Sequence changes in a minibinder against Tol-pal system-associated acyl-CoA thioesterase

The surface covered by this binder combines a stretch of β-strand, the loop that follows it, and a neighboring patch where another loop runs into a helix. It belongs to the Tol-pal system-associated acyl-CoA thioesterase of Gammaproteobacteria, and the binder is a 92-residue minibinder. All structures and binding effects described here come from a prediction model, not from laboratory measurement.

Target sequence: MSVFQFPVRVYIEDTDAGGIVYYVNYLKFIERARTECFRALGFDKAAIFDDALMFVVSGMTVKYLHAAKLDDELVVTATVTTVARVRLEFEQDIYRDGTKLFTAKVQVACVDRVSHKPKRIPETLLTALAESSEKGS

Starting binder sequence: SIKDIILITRQMIRQAKAYLAGDPEIQKIINGSVPPGQPAKVTMSPKDEDDEDDEPELEVTISPKDGGLEKSVKKALKQLKKFLKLLEKRAQ

A model of the two together, with the target as the first chain:
């Protein structure tokens, strides 16, 4: 399986009084999955900050399909679908028992931490992304 | 399911109203969900004009914006109310 997966259990703090997940918390779940996806490729936040760069979300389109509820066991996916010199695009889904509850397309830009101007994605990350894609094919 | 989308849409409406009213807990939650370093634009796009077998979808687009988050929330609230009315009529 080539798709990165990250398990999330829904706790009481994730939900409103009616027992469904706050809609913004789906965005937090997919952000965690992206962070862990980079970590699995050898890139944690300390390594990124040492390169004087950061990844910022420049846009996203999300669709809410079903409500996640207290105590659900979710699987959050992350797939890099586009790799450019200074940008990545992720496709991410959230599943409960094989049913898709949420889907997102996320545009991520690599920028200099100080100037916020576009910065080239490190070659080691580009290589890791290319190798992951080939094995996942 | 349409019932779940109605629940999520009502939640969004309640939180947008609380945000605009200055509720400190809701402002903390919503502001903390905006990508750091950029103002965000939220666009609601219901997709159900054909009404074939496709389930209604609540599509949200977040992108950079020149305006403040408060203006984006006001616009989203209007769109969400229209969307909720369509959903409730379809669920009858």
């Amino acid at each position: 399986m080539s798709v990165f997966q990250f398990p999330v259990r829904v706790y009481i703090e994730d939900t409103d009084a009616g027992g469904i997940v706050y809609y913004v918390n789906y965005l937090k779940f997919i952000e965690r999955a992206r962070t862990e996806c980079f970590r699995a490729l050898g890139f944690d936040k300390a390594a990124i900050f040492d390169d004087a760069l950061m990844f910022v979300v420049s846009g996203m389109t999300v669709k809410y399909l079903h409500a996640a509820k207290l105590d659900d066991e979710l699987v959050v996916t992350a797939t890099v679908t586009t790799v450019a010199r200074v940008r990545l695009e992720f496709e991410q889904d959230i599943y409960r028992d094989g049913t898709k509850l949420f889907t997102a397309k996320v545009q991520v830009a690599c920028v200099d931490r100080v100037s916020h101007k576009p910065k080239r994605i490190p070659e080691t990350l580009l290589t890791a992304l290319a190798e992951s894609s080939e094995k996942g094919s | 399911s349409i019932k779940d989308i109605i629940l999520i849409t009502r939640q969004m409406i309640r939180q947008a109203k609380a945000y605009l009213a200055g509720d400190p807990e809701i402002q903390k939650i919503i502001n903390g969900s905006v990508p750091p370093g950029q103002p965000a634009k939220v666009t609601m796009s219901p997709k159900d004009e054909d009404d074939e077998d496709d389930e209604p979808e609540l599509e949200v687009t977040i992108s950079p914006k020149d305006g403040g988050l408060e203006k984006s929330v006001k616009k989203a609230l209007k769109q969400l109310k229209k969307f909720l009315k369509l959903l409730e009529k379809r669920a009858q």

In the starting model, the binder's first helix reaches from target His66 and Ala67 across to target Asp16, Tyr22 and Tyr23. The binder's second strand pairs with the target strand through backbone hydrogen bonds to Met60, Val62 and Tyr64. Each variant is built on and compared with the baseline, meaning the best design so far, which at first is the starting binder.

Variant 1. Computationally, the binder carrying Ser1Tyr/Gln11Val binds far less favorably than the baseline. Binder Ser1 uses its backbone to hydrogen bond with target Leu65 and His66. Binder Gln11, in the first helix, hydrogen bonds to target Asp16 and the backbone of Val21 and Tyr23, and rests against Tyr22. The variant cannot be placed reliably on the target, so its contacts are unknown. Valine is short, nonpolar and poorly suited to helices, but the loss cannot be assigned to either change alone.

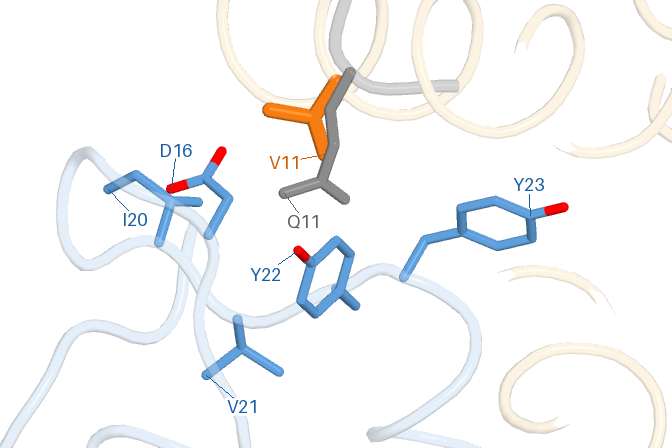
Gln11Val beside target Asp16 and Ile20 through Tyr23, with the old side chain in gray, the new one in orange and target residues in blue. Here and below, any dashes link polar atoms that lie close in one sampled model; only those that persist from model to model count as bonds in the text.

Variant 2. Binding is evaluated for Asp4Leu, which is predicted to hurt it severely. Asp4, early in the binder's first helix, lies against target His66 and Ala67 and hydrogen bonds to the Ala67 backbone. With leucine, the model finds no trustworthy arrangement of the complex. Leucine has a broadly similar shape but no side-chain oxygens, which suggests that this site needs a polar partner for the target backbone.

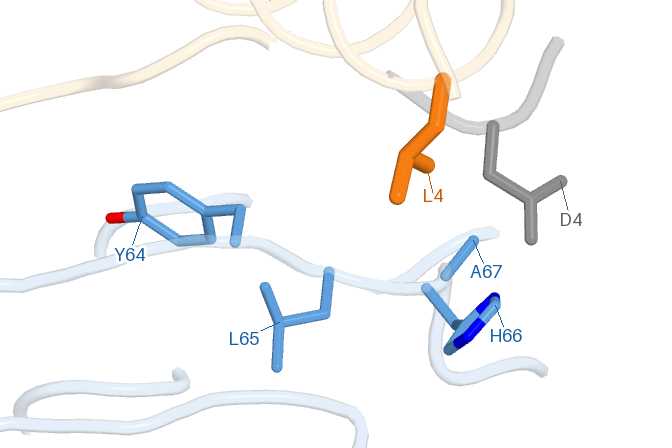
Asp4Leu with target Tyr64, Leu65, His66 and Ala67.

Variant 3. The computed binding call for Gln15Tyr/Ala40Ile is a gain. In the binder's first helix, Tyr15 touches target Tyr22 and Tyr23, as glutamine did. In its first strand, Ile40 reaches target Met60, where alanine had no steady contact. The binder also shifts: its Lys41 pairs with the backbone of target Met60 and touches Thr61, and its Gln38 meets target Ser58. Meanwhile, binder Leu58 and Glu59 leave target Tyr64 and Thr61, respectively. The first strand appears to be taking over from the second, although neither change can be credited alone. Both enter the baseline.

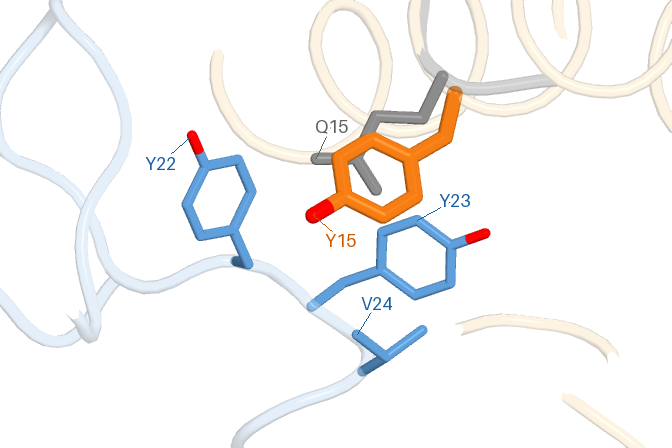
Gln15Tyr with target Tyr22, Tyr23 and Val24.

Variant 4. Predicted binding of the target after Ile40Val remains comparable. Valine is one carbon smaller and still contacts target Met60. Both residues are β-branched, hydrophobic and well suited to a strand, so the extra carbon seems dispensable. The baseline keeps Ile40.

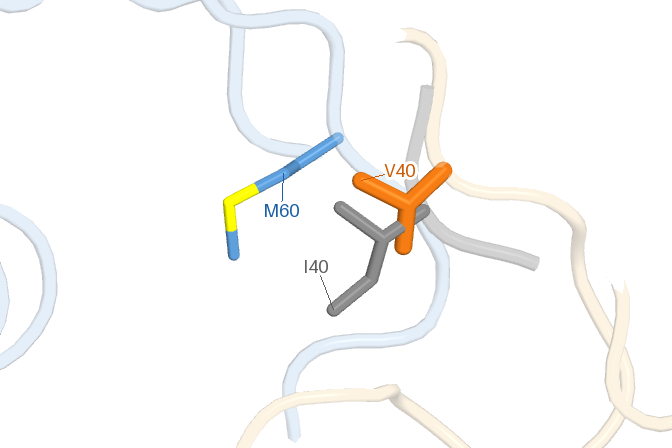
Ile40Val next to target Met60.

Variant 5. Ile5Tyr: no change in predicted binding. Ile5, in the binder's first helix, sits against target Tyr64 and Leu65. Tyrosine keeps the Leu65 contact and hydrogen bonds to that residue's backbone, but gives up Tyr64. Binder Thr43 also trades contact with target Lys63 for a hydrogen bond to the Val62 backbone. These gains and losses plausibly offset one another, and Ile5 stays.

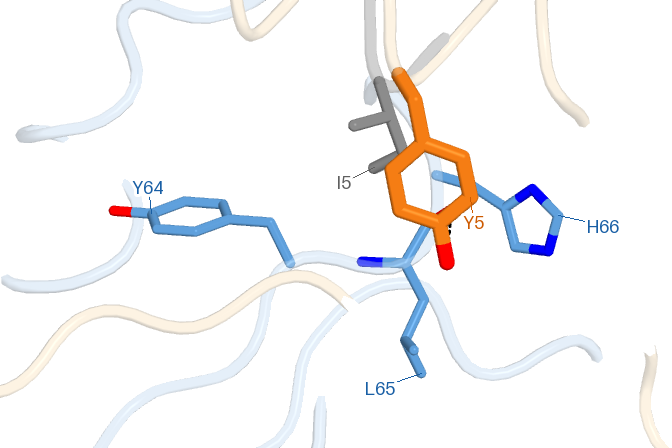
Ile5Tyr with target Tyr64, Leu65 and His66.

Variant 6. The modeled complex suggests that Pro35Phe, versus the baseline, does not change binding. Either residue in this binder loop leans on target Val57, while elsewhere binder Gln11 loses touch with target Ile20. The larger aromatic ring finds no additional partner, which may be why it brings no benefit. Pro35 is retained.

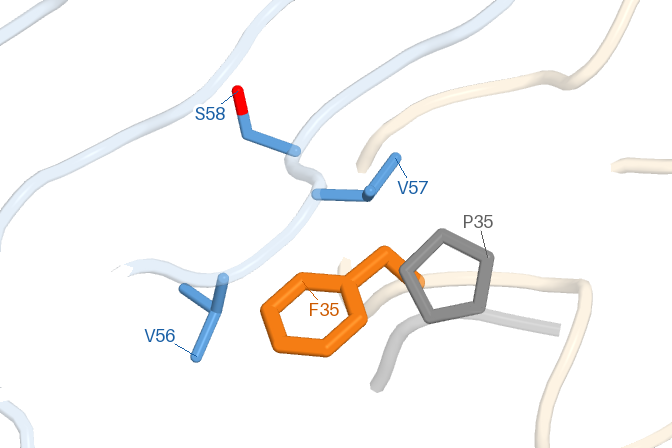
Pro35Phe with target Val56, Val57 and Ser58.

Variant 7. Computationally, the binder carrying Ile29Val binds comparably to the baseline. Position 29 lies in the binder's second helix and meets target Val24 with either side chain. A slightly smaller aliphatic group is apparently enough for this nonpolar contact. The change is not carried forward.

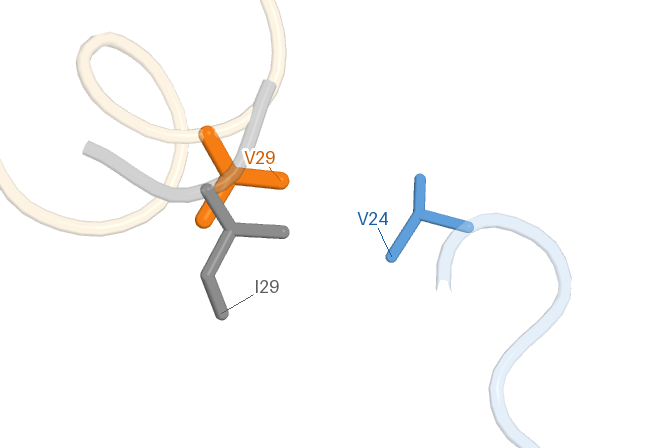
Ile29Val next to target Val24.

Variant 8. Binding is evaluated for Val42Ile, which is predicted to help. This residue in the binder's first strand contacts target Val62 and Tyr64 both before and after the change, while binder Gln11 loses its contact with target Ile20. With no new partner, a reasonable inference is that isoleucine fills the nonpolar space more fully while keeping the branching that favors a strand. Ile42 joins the baseline.

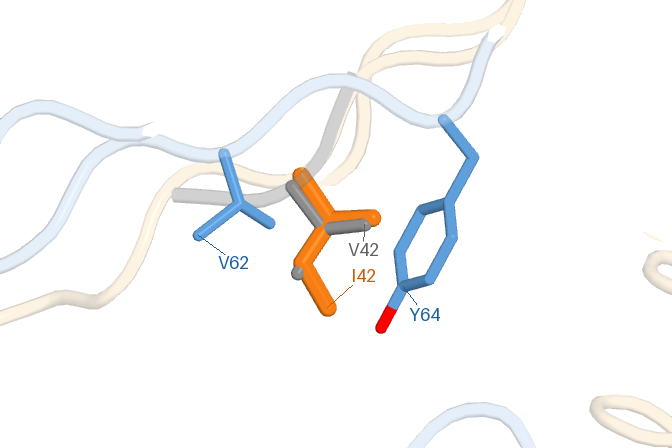
Val42Ile with target Val62 and Tyr64.

Variant 9. The computed binding call for Gln11Glu is a large loss. Glutamate still touches target Tyr22 and hydrogen bonds to the Tyr23 backbone, but it lacks glutamine's amide donor, and the bonds to target Asp16 and Val21 disappear. It also puts a negative charge beside Asp16, and the salt bridge from binder Arg14 to that aspartate is lost. Charge repulsion probably accounts for much of the damage, since the side chain hardly changes shape. Gln11 stays.

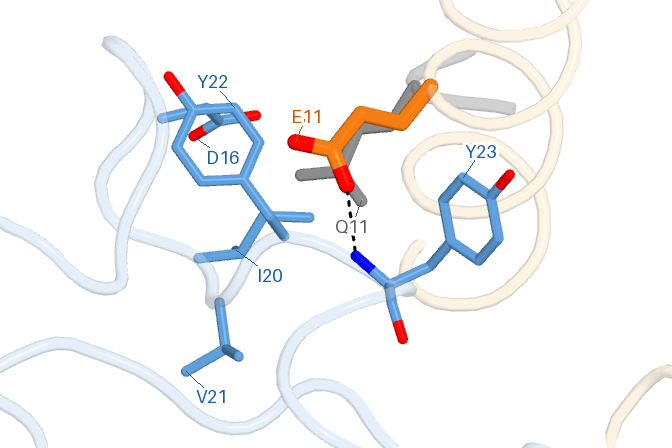
Gln11Glu with target Asp16, Ile20, Val21, Tyr22 and Tyr23.

Variant 10. Predicted binding of the target after Asp4Ala deteriorates. Alanine maintains contact with target His66 and Ala67 but cannot make the hydrogen bond to the Ala67 backbone. A small and a large nonpolar replacement have now both fared worse, pointing to that bond as a likely reason to keep aspartate. The baseline retains Asp4.

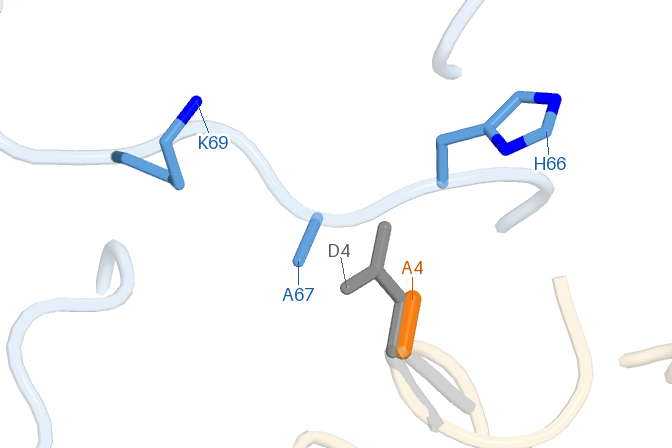
Asp4Ala with target His66, Ala67 and Lys69.

Variant 11. Ser1Gly: a better binder, by prediction. The binder's first residue hydrogen bonds through its backbone to target His66 in both designs, an interaction that needs no side chain. The contacts therefore do not explain the improvement. Gly1 is carried forward.

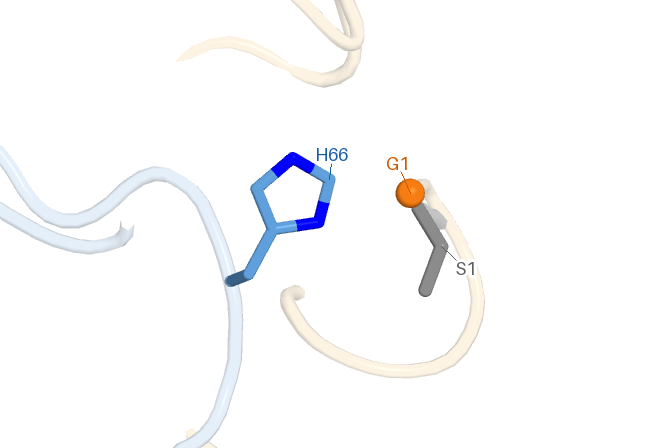
Ser1Gly next to target His66.

Variant 12. The modeled complex suggests that Tyr15Asp tightens binding relative to the baseline. Aspartate preserves the contacts with target Tyr22 and Tyr23 and adds hydrogen bonds to both. Along the same helix, binder Ile5 gains contact with target Tyr64, and binder Gln11 with target Asp16 and Tyr23. Tyrosines offer hydroxyl donors as well as rings, so a compact acceptor may suit this pair better than another aromatic group. Asp15 enters the baseline.

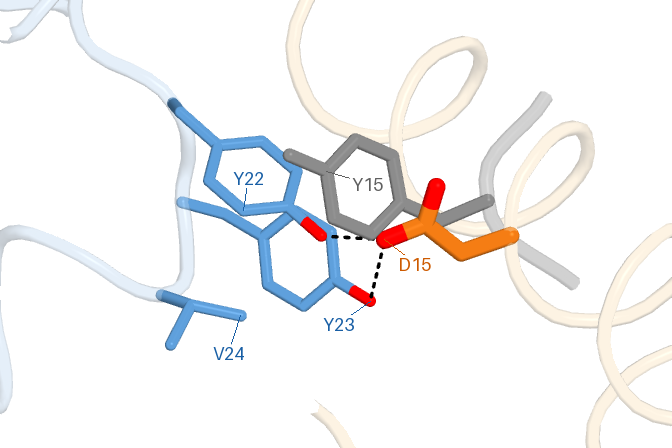
Tyr15Asp with target Tyr22, Tyr23 and Val24.

Variant 13. Computationally, the binder carrying Pro36Asn binds less favorably than the baseline. Pro36 sits in a binder loop without any consistent target contact, whereas asparagine touches target Val56. An added contact does not explain a loss. One possibility is that proline, by restricting the backbone, holds the loop in a useful shape. Pro36 remains.

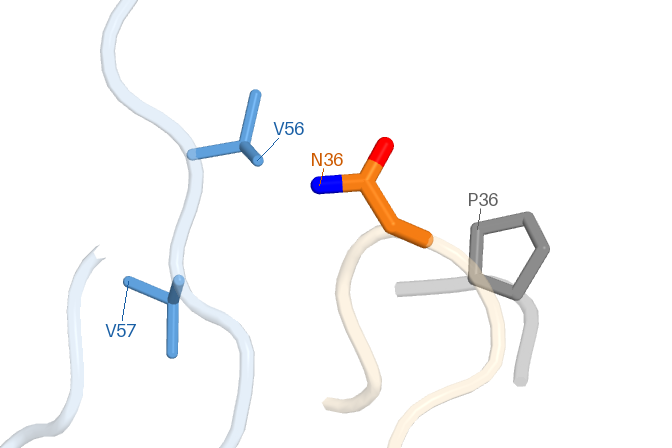
Pro36Asn with target Val56 and Val57.

Variant 14. Binding is evaluated for Asp54Lys, which neither helps nor hurts in the model. Reversing the charge at this binder loop position removes a salt bridge with target Lys63, and the new lysine finds no lasting partner. Elsewhere, binder Asp48 gains a hydrogen bond to target His66. The salt bridge may contribute little, or the new bond may compensate for it. Asp54 is kept.

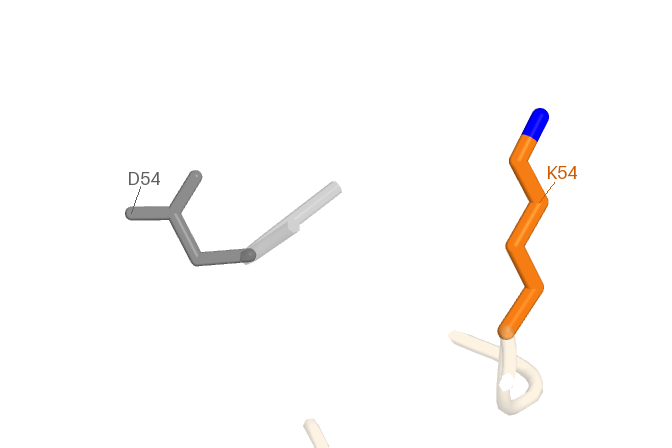
Asp54Lys, with the old binder laid onto the new pose and no target residue near enough to be drawn.

Variant 15. The computed binding call for Gln11Met is no change. Methionine gives up the hydrogen bonds to target Asp16 and the backbone of Val21 and Tyr23, yet still fits against Asp16, Ile20, Tyr22 and Tyr23. A neutral, flexible side chain of similar length can apparently serve without those bonds. This supports the inference that glutamate's main problem is its charge. The baseline keeps Gln11.

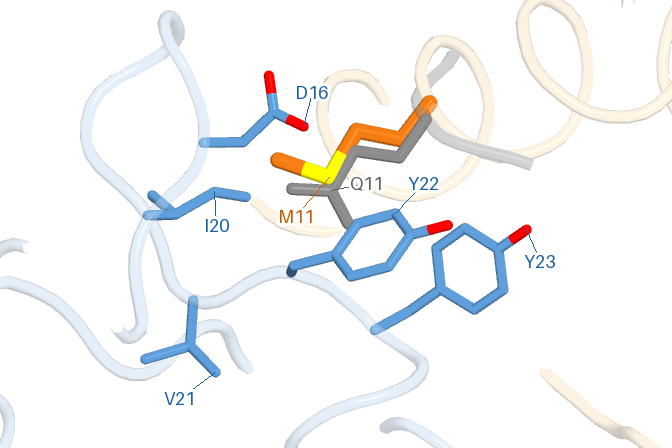
Gln11Met with target Asp16, Ile20, Val21, Tyr22 and Tyr23.

Variant 16. Predicted binding of the target after Met44Leu improves. Either side chain, projecting from the binder's first strand, rests on target Tyr64. New contacts form between binder Pro35 and target Gly59, and between binder Ser45 and target Lys63. Leucine is less flexible than methionine and may seat the strand more firmly against the aromatic ring. Leu44 is carried forward.

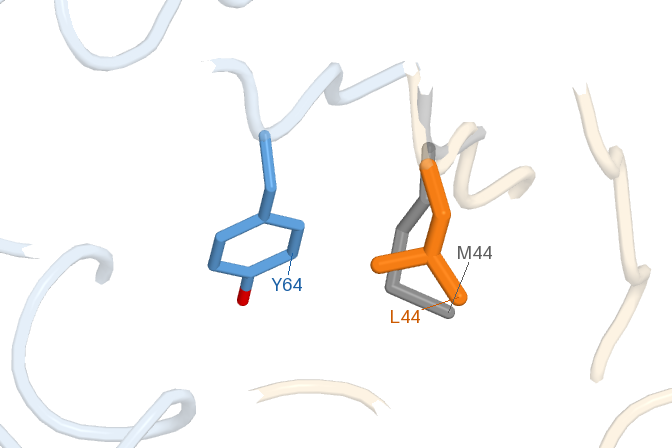
Met44Leu next to target Tyr64.

Variant 17. Gly1Ser: no change in predicted binding. Serine retains the backbone pairing with target Leu65 that glycine makes in this baseline, but loses the hydrogen bond to target His66. Binder Asp48 picks up a bond to that histidine, and binder Pro35 leaves target Gly59. Because the reversal carries no clear cost, glycine's earlier advantage may depend on the rest of the design. Gly1 stays.

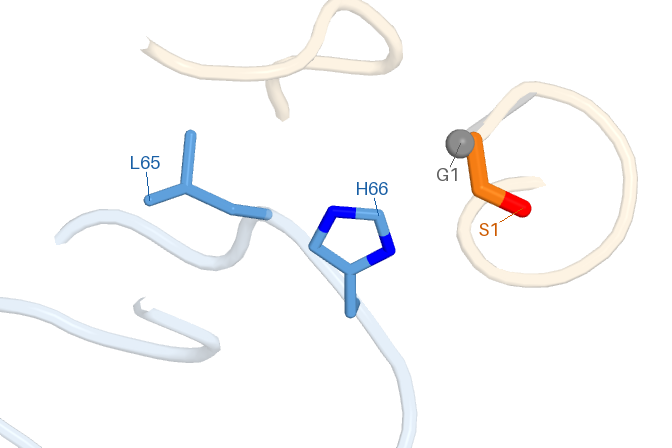
Gly1Ser with target Leu65 and His66.

The best design overall is variant 16, which differs from the start by Ser1Gly/Gln15Asp/Ala40Ile/Val42Ile/Met44Leu. It is predicted to bind far better than the starting binder, and its interface is modeled with confidence.

Final binder sequence: GIKDIILITRQMIRDAKAYLAGDPEIQKIINGSVPPGQPIKITLSPKDEDDEDDEPELEVTISPKDGGLEKSVKKALKQLKKFLKLLEKRAQ

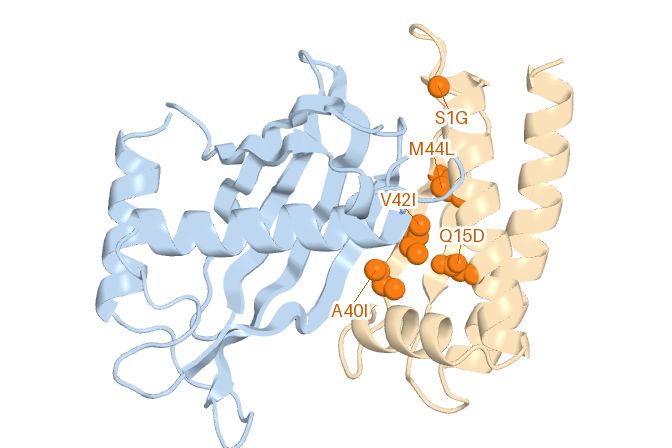
The whole final complex, with the target in pale blue, the binder in pale orange and the side chains that differ from the start as orange spheres.

Against this target, the predictions favor a helix with well-placed polar groups beside a strand with aliphatic side chains. On the binder helix, they favor aspartate at position 4 to bond with the backbone of target Ala67, and aspartate at 15 to bond with target Tyr22 and Tyr23. Binder position 11 suits a long, neutral residue, either glutamine or methionine. Binder Arg14 pairs with target Asp16, and binder Leu7, Ile8 and Met12 supply nonpolar contact, although no variant tests these positions.

On the binder strand, the backbone of residues 41, 43 and 45 pairs with the target strand from Met60 to Tyr64. Between them, the predictions favor branched hydrophobic side chains: isoleucine or valine at 40 against target Met60, isoleucine at 42 against target Val62 and Tyr64, and leucine at 44 against that same tyrosine. Binder positions 5, 29, 35 and 54 tolerate the changes tried, and position 1 takes glycine or, in the final design, serine. The predictions argue against nonpolar replacements for binder Asp4, a negative charge at position 11 beside target Asp16, asparagine in place of binder Pro36, and the combination Ser1Tyr/Gln11Val.